Side-chain swaps in a minibinder for tRNA-specific adenosine deaminase

A phenylalanine stands out among the leucines and charged side chains on one helical face of bacterial tRNA-specific adenosine deaminase, the target of this 63-residue minibinder. All structures and outcomes described here are model predictions, not experimental measurements.

Target sequence: MTDSEKYMKEALLEAEKAFSAGEVPIGAVMVRDGEIIARGHNLRNSAKNPLRHAEIDVINEAAGIVGDWRLEDCTLYVTVEPCPMCAGAIVQARIPKVVFGTRNTKAGCAGSILDLLNEPRFNHQVAVEEGILQEECGQMMRLFFKRFRKNNAPLLTEE

Starting binder: DEEMLRNGIRYLRDNYGMEFSEEQTATPLFVAIIKFLAQARRTGDPNGLKNAVEAAKEFKKLQ

A model of the two together, with the target as the first chain:
Amino acid sequence: MTDSEKYMKEALLEAEKAFSAGEVPIGAVMVRDGEIIARGHNLRNSAKNPLRHAEIDVINEAAGIVGDWRLEDCTLYVTVEPCPMCAGAIVQARIPKVVFGTRNTKAGCAGSILDLLNEPRFNHQVAVEEGILQEECGQMMRLFFKRFRKNNAPLLTEE
Amino acid sequence: DEEMLRNGIRYLRDNYGMEFSEEQTATPLFVAIIKFLAQARRTGDPNGLKNAVEAAKEFKKLQ
Repeated sequence: MTDSEKYMKEALLEAEKAFSAGEVPIGAVMVRDGEIIARGHNLRNSAKNPLRHAEIDVINEAAGIVGDWRLEDCTLYVTVEPCPMCAGAIVQARIPKVVFGTRNTKAGCAGSILDLLNEPRFNHQVAVEEGILQEECGQMMRLFFKRFRKNNAPLLTEE
Repeated sequence: DEEMLRNGIRYLRDNYGMEFSEEQTATPLFVAIIKFLAQARRTGDPNGLKNAVEAAKEFKKLQ
């Protein structure tokens, strides 16, 4: 099992926490010097906050741990291709590398709709590794949308 | 929710002949599949049940 697969499994663990809470099951971890320094998952509905994506929460936590807004020695692992907001945040944080699992064909900005991570007019570009545990990441998303799309009800709350 | 996992594993074994290793049953995707199955069984949702079983079959193929 590669290091990328190892860390993506940790991001999937975070995604499962979101799944269990009735959130869109996107998870992320930030790695620095071979160590996970931050982890998080989608909390948009629970927090009633459109900015509470896995990537944003992880960047916020990592910046606090590092003590700097520049995350220049970090790699972000996320189960789903970053949206426009998160792709912009990754560039702004100077993150040198992002690894993602499955594409987001409707909103992905690491190659699907746009590529904000490799825009040459920006002052920072991001190395991208895609498709790590792609089928697992995709299946979790598909499973969620079959059952939890509208009400975001927790899977295991009281019946 | 160890009981739910055990019940889901038993259900898939007894009704569909599917067995899973400890390593497989600890994966985040498998846990999500079992939670989906449990909800479908509690609510009597035949389409949900079918989808959960197909997801378990797909999961075995990934392994």

The binder meets this face with its third and fourth helices. Each variant is made from, and compared with, the parent sequence, meaning the best design so far. Swaps are always in the binder, and target residues are identified as such.

1. The outcome of F36Y, Q39R and G48S together is a predicted loss of binding. In the parent sequence, F36 on helix 3 rests against target L143 and R147, Q39 grazes the same arginine, and G48 on helix 4 has no lasting partner. The variant cannot be placed reliably on the target. A new arginine near target R147 could be repelled, but no single swap can be blamed.

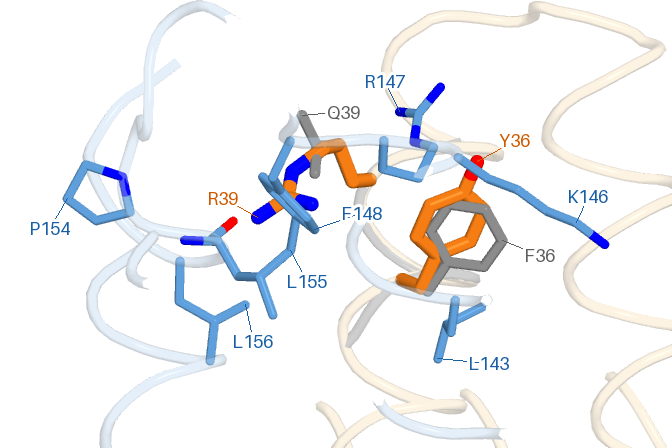
F36Y and Q39R laid onto the parent's pose near target L143, K146 and R147, with old side chains gray, new ones orange and target residues blue. Here and below, any dashes link polar atoms that lie close in one sampled model; a bond that most other predictions lack is treated as absent in the text.

2. As for K35A, the binder ends up binding worse in the model. K35, on helix 3, forms a salt bridge with target E16 and a hydrogen bond to target S20. Alanine has neither the reach nor the charge to do so, which probably explains why the variant finds no dependable binding position.

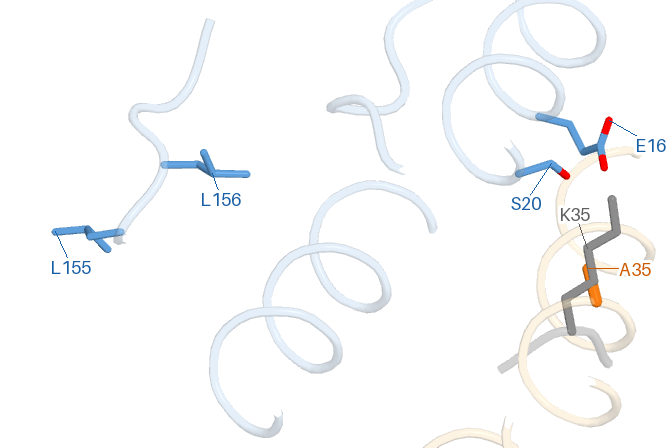
K35A beside target E16 and S20.

3. When K35Y is introduced, the predicted complex is weaker. Tyrosine is large and can donate a hydrogen bond, yet it too leaves the binder's placement uncertain. Like alanine, it offers target E16 no positive charge, so size and polarity alone seem insufficient here.

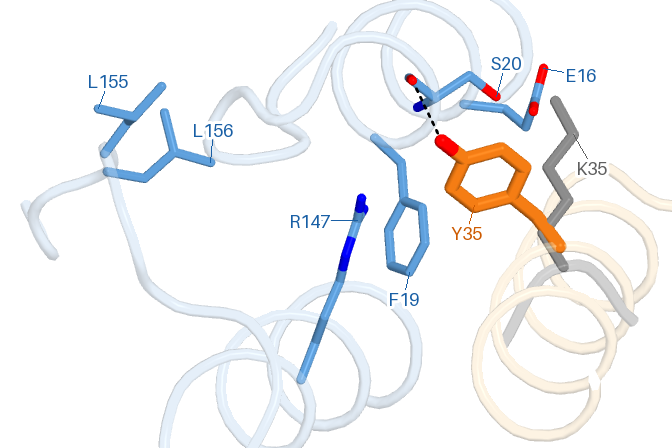
K35Y with target E16, F19 and S20.

4. It would seem that P28Y, L29M and L62R leave predicted affinity lower. On helix 3, P28 normally lies against target L12 and L13, and L29 against target E136, Q139 and M140. L62, on helix 4, meets target E135 and E136. Reshaping all these packing residues at once may spoil the fit, though the variant yields no trustworthy structure to show how.

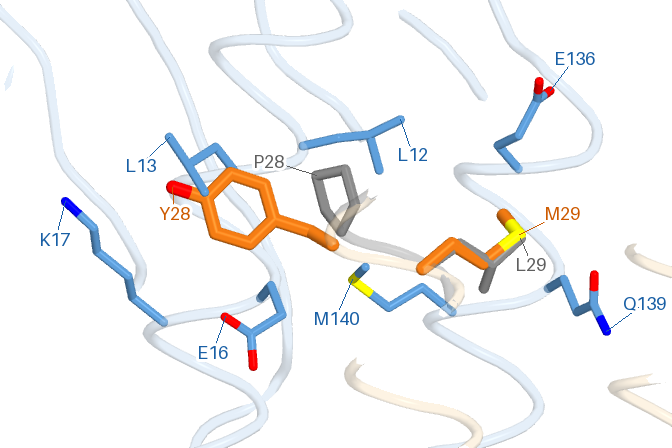
P28Y and L29M laid onto the parent's pose near target L12, L13, E136, Q139 and M140.

5. The modelled interaction of the variant with L29I, K35H and G48P loses strength against the parent sequence. Its binding position is unresolved. Histidine is mostly uncharged at neutral pH, so a lost salt bridge to target E16 would fit the other K35 results. The altered branching at position 29 or a proline in helix 4 could also contribute.

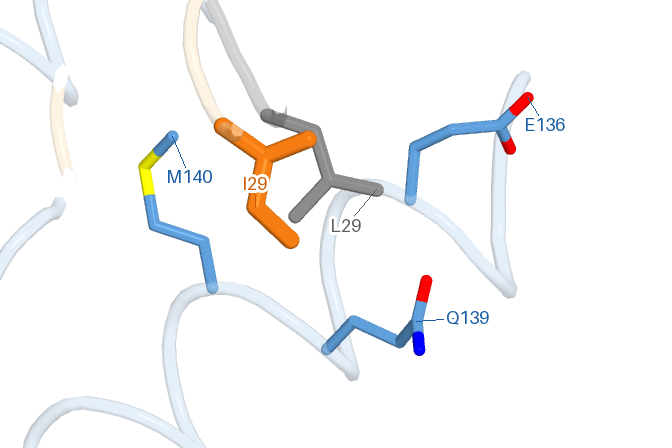
L29I beside target E136, Q139 and M140.

6. F36V appears inconsequential for predicted binding. Phenylalanine lies against target L143 and R147, whereas the smaller valine meets target F19 and F148 as the binder shifts. L29 trades target E136 for target F19 and L143, K35 touches target S20 without its hydrogen bond, and N51 leaves target K146. Gains and losses seem to cancel, and the starting binder remains the parent sequence.

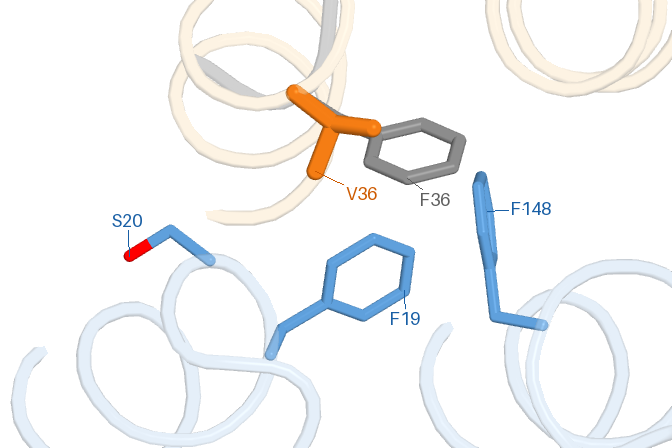
F36V near target F19, S20 and F148, with the parent laid onto the new pose.

7. The outcome of T27S, N47E and F59H is a large gain in predicted binding. Position 27, in a loop, and position 47, on helix 4, lack steady target contacts both before and after. Position 59, also on helix 4, only brushes target Q139 with either side chain. A32 newly meets target M140, but the contacts do not explain so large an effect. All three swaps enter the parent sequence.

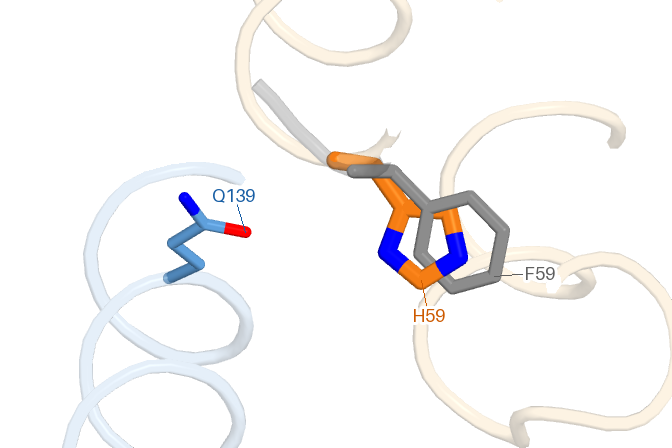
F59H beside target Q139.

8. As for L29I, V31R and Q39Y, all on helix 3, the binder is predicted to end up binding worse. I29 keeps target Q139 and M140 but exchanges target E136 for L143. R31 leans on target E16 as valine does, without forming a salt bridge. Y39 gives up a hydrogen bond to target R147 and lies against target P154 and L156. Although E58 gains a salt bridge with target R142, the new contacts apparently fail to repay the old.

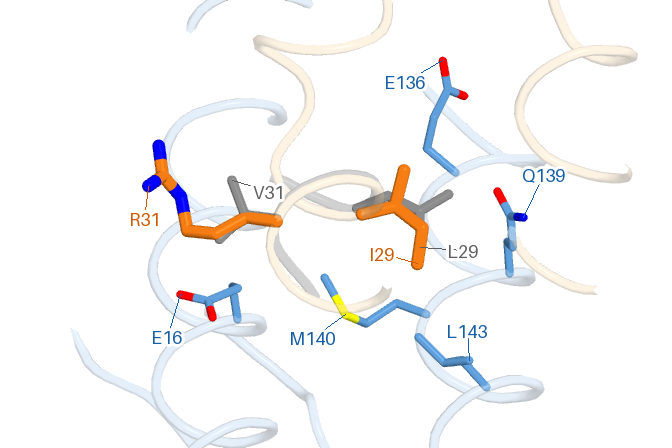
L29I and V31R with target E16, E136, Q139, M140 and L143.

9. When I33W is introduced, the computed complex is far weaker. I33, on helix 3, sits against target L143, a natural pairing of aliphatic side chains. With tryptophan, the binder has no convincing placement. The likeliest reading is that this spot has no room for a bulky double ring.

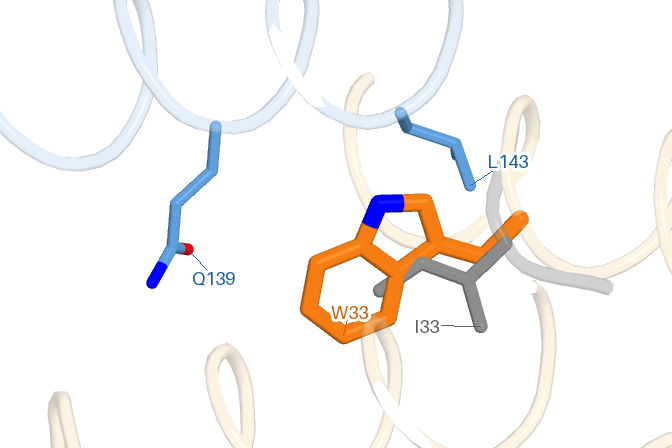
I33W near target Q139 and L143.

10. It would seem that A26D leaves predicted affinity higher. Alanine at this helix 2 position makes no consistent contact, whereas aspartate forms a salt bridge with target K9. The gain probably comes from extending the edge of the interface to a complementary charge at no cost to existing contacts. D26 is carried forward.

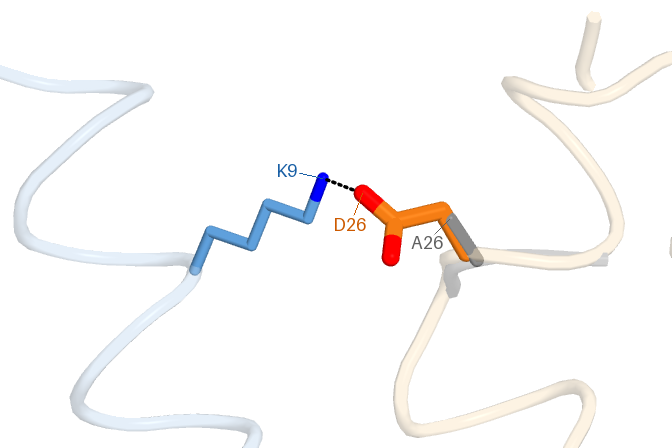
A26D beside target K9.

11. The modelled interaction of the variant with K35R, A55M and E58K loses a great deal of strength. R35 keeps the salt bridge to target E16 but no longer hydrogen bonds to target S20. On helix 4, M55 presses against target Q139 and L143, which alanine only skims. K58 loses glutamate's hydrogen bond and close packing with target Q139, along with its salt bridge to target R142. Charge reversal beside that arginine is a plausible cause, but it is not tested alone.

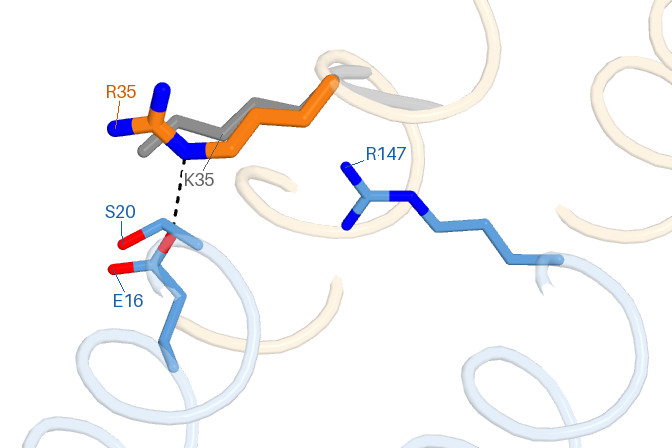
K35R with target E16, S20 and R147.

12. F36V, tried on the current parent sequence, appears beneficial to predicted binding. Valine now retains phenylalanine's contacts with target L143 and R147 and adds target F19, while A32 lets go of target M140. Spanning both target helices may account for the gain, and V36 is kept. The same swap is neutral in variant 6, so its value depends on the surrounding sequence.

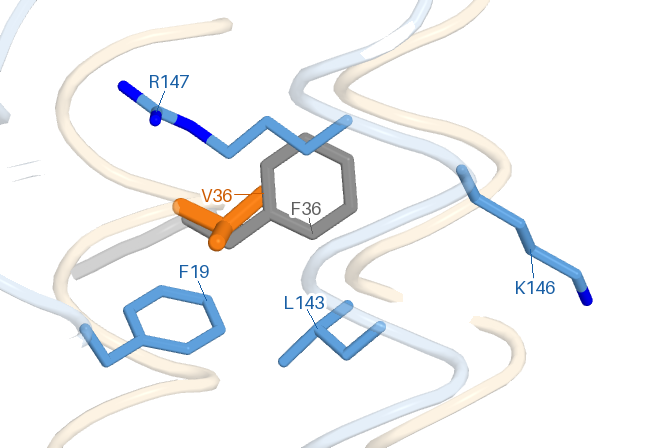
F36V among target F19, L143, K146 and R147.

13. The outcome of H59F is a large loss of predicted binding. Histidine only grazes target Q139, and phenylalanine has no steady contact, yet the binder shifts. V36 loses target L143, K35 loses its hydrogen bond to target S20, A32 meets target E16, and L29 moves from target E136 to F19 and L143. This resembles variant 6, which also pairs V36 with F59. H59 may therefore help set the binder's orientation, and it stays in the parent sequence.

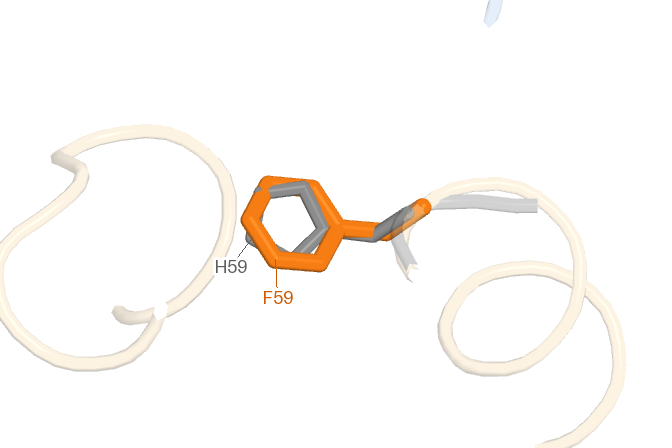
H59F with the parent laid onto the new pose and no target residue near enough to draw.

14. As for E58N, the binder is expected to bind about as well as before. Glutamate on helix 4 rests against target Q139, which the shorter asparagine scarcely reaches. Neither that packing nor the negative charge seems essential here. The parent sequence keeps E58.

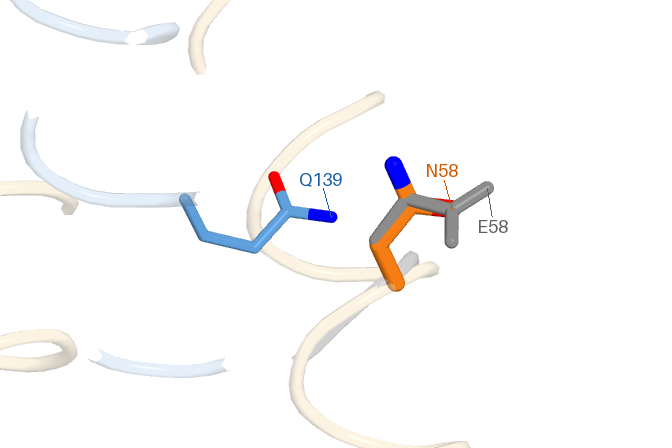
E58N beside target Q139.

15. When N51D is introduced, the predicted complex is tighter. Asparagine on helix 4 simply touches target K146. Aspartate, nearly the same shape, keeps that contact, lies against target R147 and forms salt bridges with target R147 and K150. Nearby, D45 also pairs with target R147, and A55 settles against target L143. A negative charge seems well matched to this basic patch, and D51 joins the parent sequence.

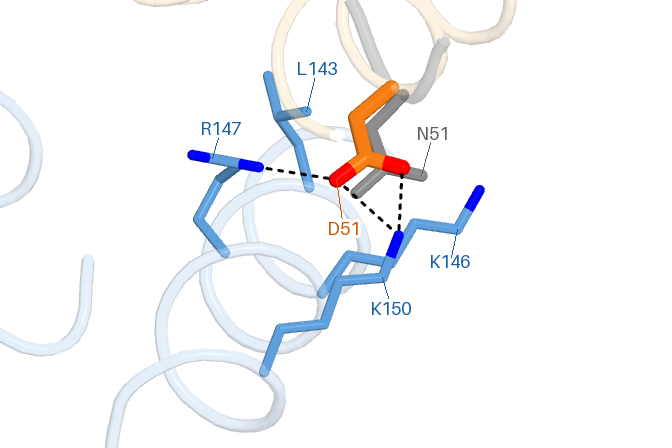
N51D with target L143, K146, R147 and K150.

16. It would seem that G48Q, D51W and A55Q, all on helix 4, leave computed affinity far lower. Q48 brushes target N151 instead of R147, W51 covers target L143, K146 and R147, and Q55 adds hydrogen bonding to target Q139. A32, I33 and Q39 gain contacts too. However, position 51 loses its salt bridges, as do D45 with target R147 and E54 with target K146. Extra packing and hydrogen bonds appear to be a poor substitute for that charged network.

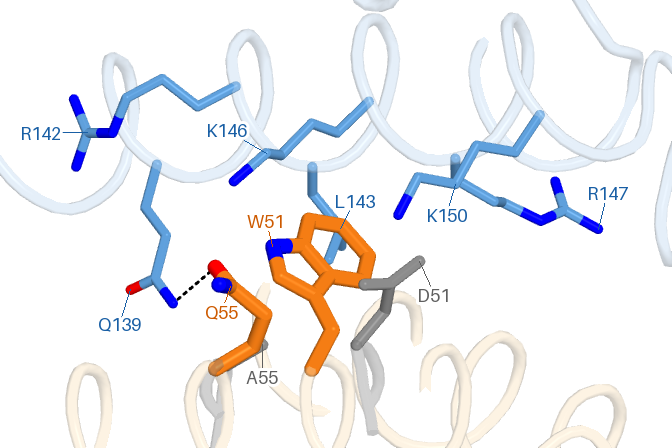
D51W and A55Q near target Q139, L143, K146, R147 and K150.

17. The predicted interaction of the variant with I33M, E54D and E58W falls far below that of the parent sequence. On helix 3, M33 makes only the glancing contact with target L143 that isoleucine now makes. On helix 4, the shorter D54 loses the salt bridge to target K146. W58 still rests on target Q139, shedding both a close like charge, target E135, and a salt bridge with target R142. Since E58N is tolerated, the lost reach at 54 or the bulk at 58 seems a likelier cause than the lost charge at 58, though no swap is isolated.

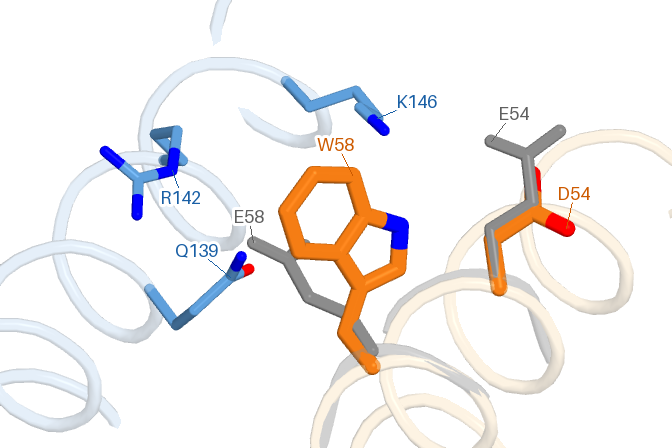
E58W and E54D near target Q139, R142 and K146.

The best design overall is variant 15, which carries A26D, T27S, F36V, N47E, N51D and F59H and is predicted to bind far better than the starting binder.

Final binder: DEEMLRNGIRYLRDNYGMEFSEEQTDSPLFVAIIKVLAQARRTGDPEGLKDAVEAAKEHKKLQ

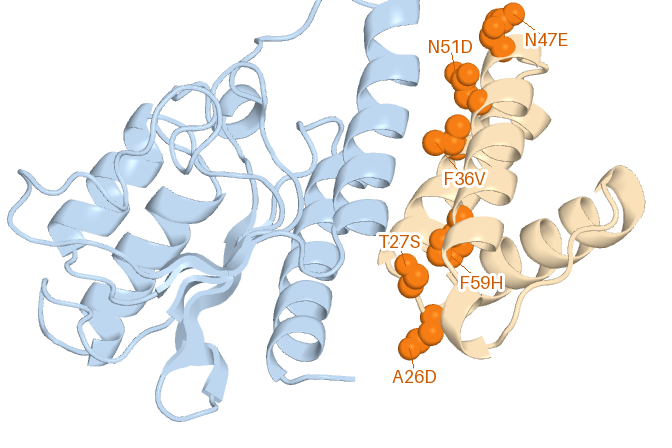
The whole final complex, with the target pale blue, the binder pale orange and side chains that differ from the start as orange spheres.

For this target, the predictions favor a center of compact nonpolar side chains. P28 lies on target L12 and L13, L29 on target M140 and its polar neighbors, A32 on target F19, and A55 on target L143, while V36 spans target F19 and L143. Histidine is strongly preferred to phenylalanine at position 59 despite making little direct contact.

Around that center, they favor complementary charges. Lysine at 35 pairs with target E16, aspartate at 26 with target K9, and aspartate at 51 with target R147 and K150, and each choice is supported by a single-swap comparison. In the final model, D45, E47 and E54 complete the network with target R147, K150 and K146, respectively. Position 58 tolerates a neutral asparagine.

The predictions argue against removing the positive charge at 35, placing tryptophan at 33 or returning to phenylalanine at 59. With less certainty, because these swaps come in groups, they also disfavor shortening E54, putting a positive or bulky side chain at 58, and trading the salt bridges of D51 for a large aromatic ring.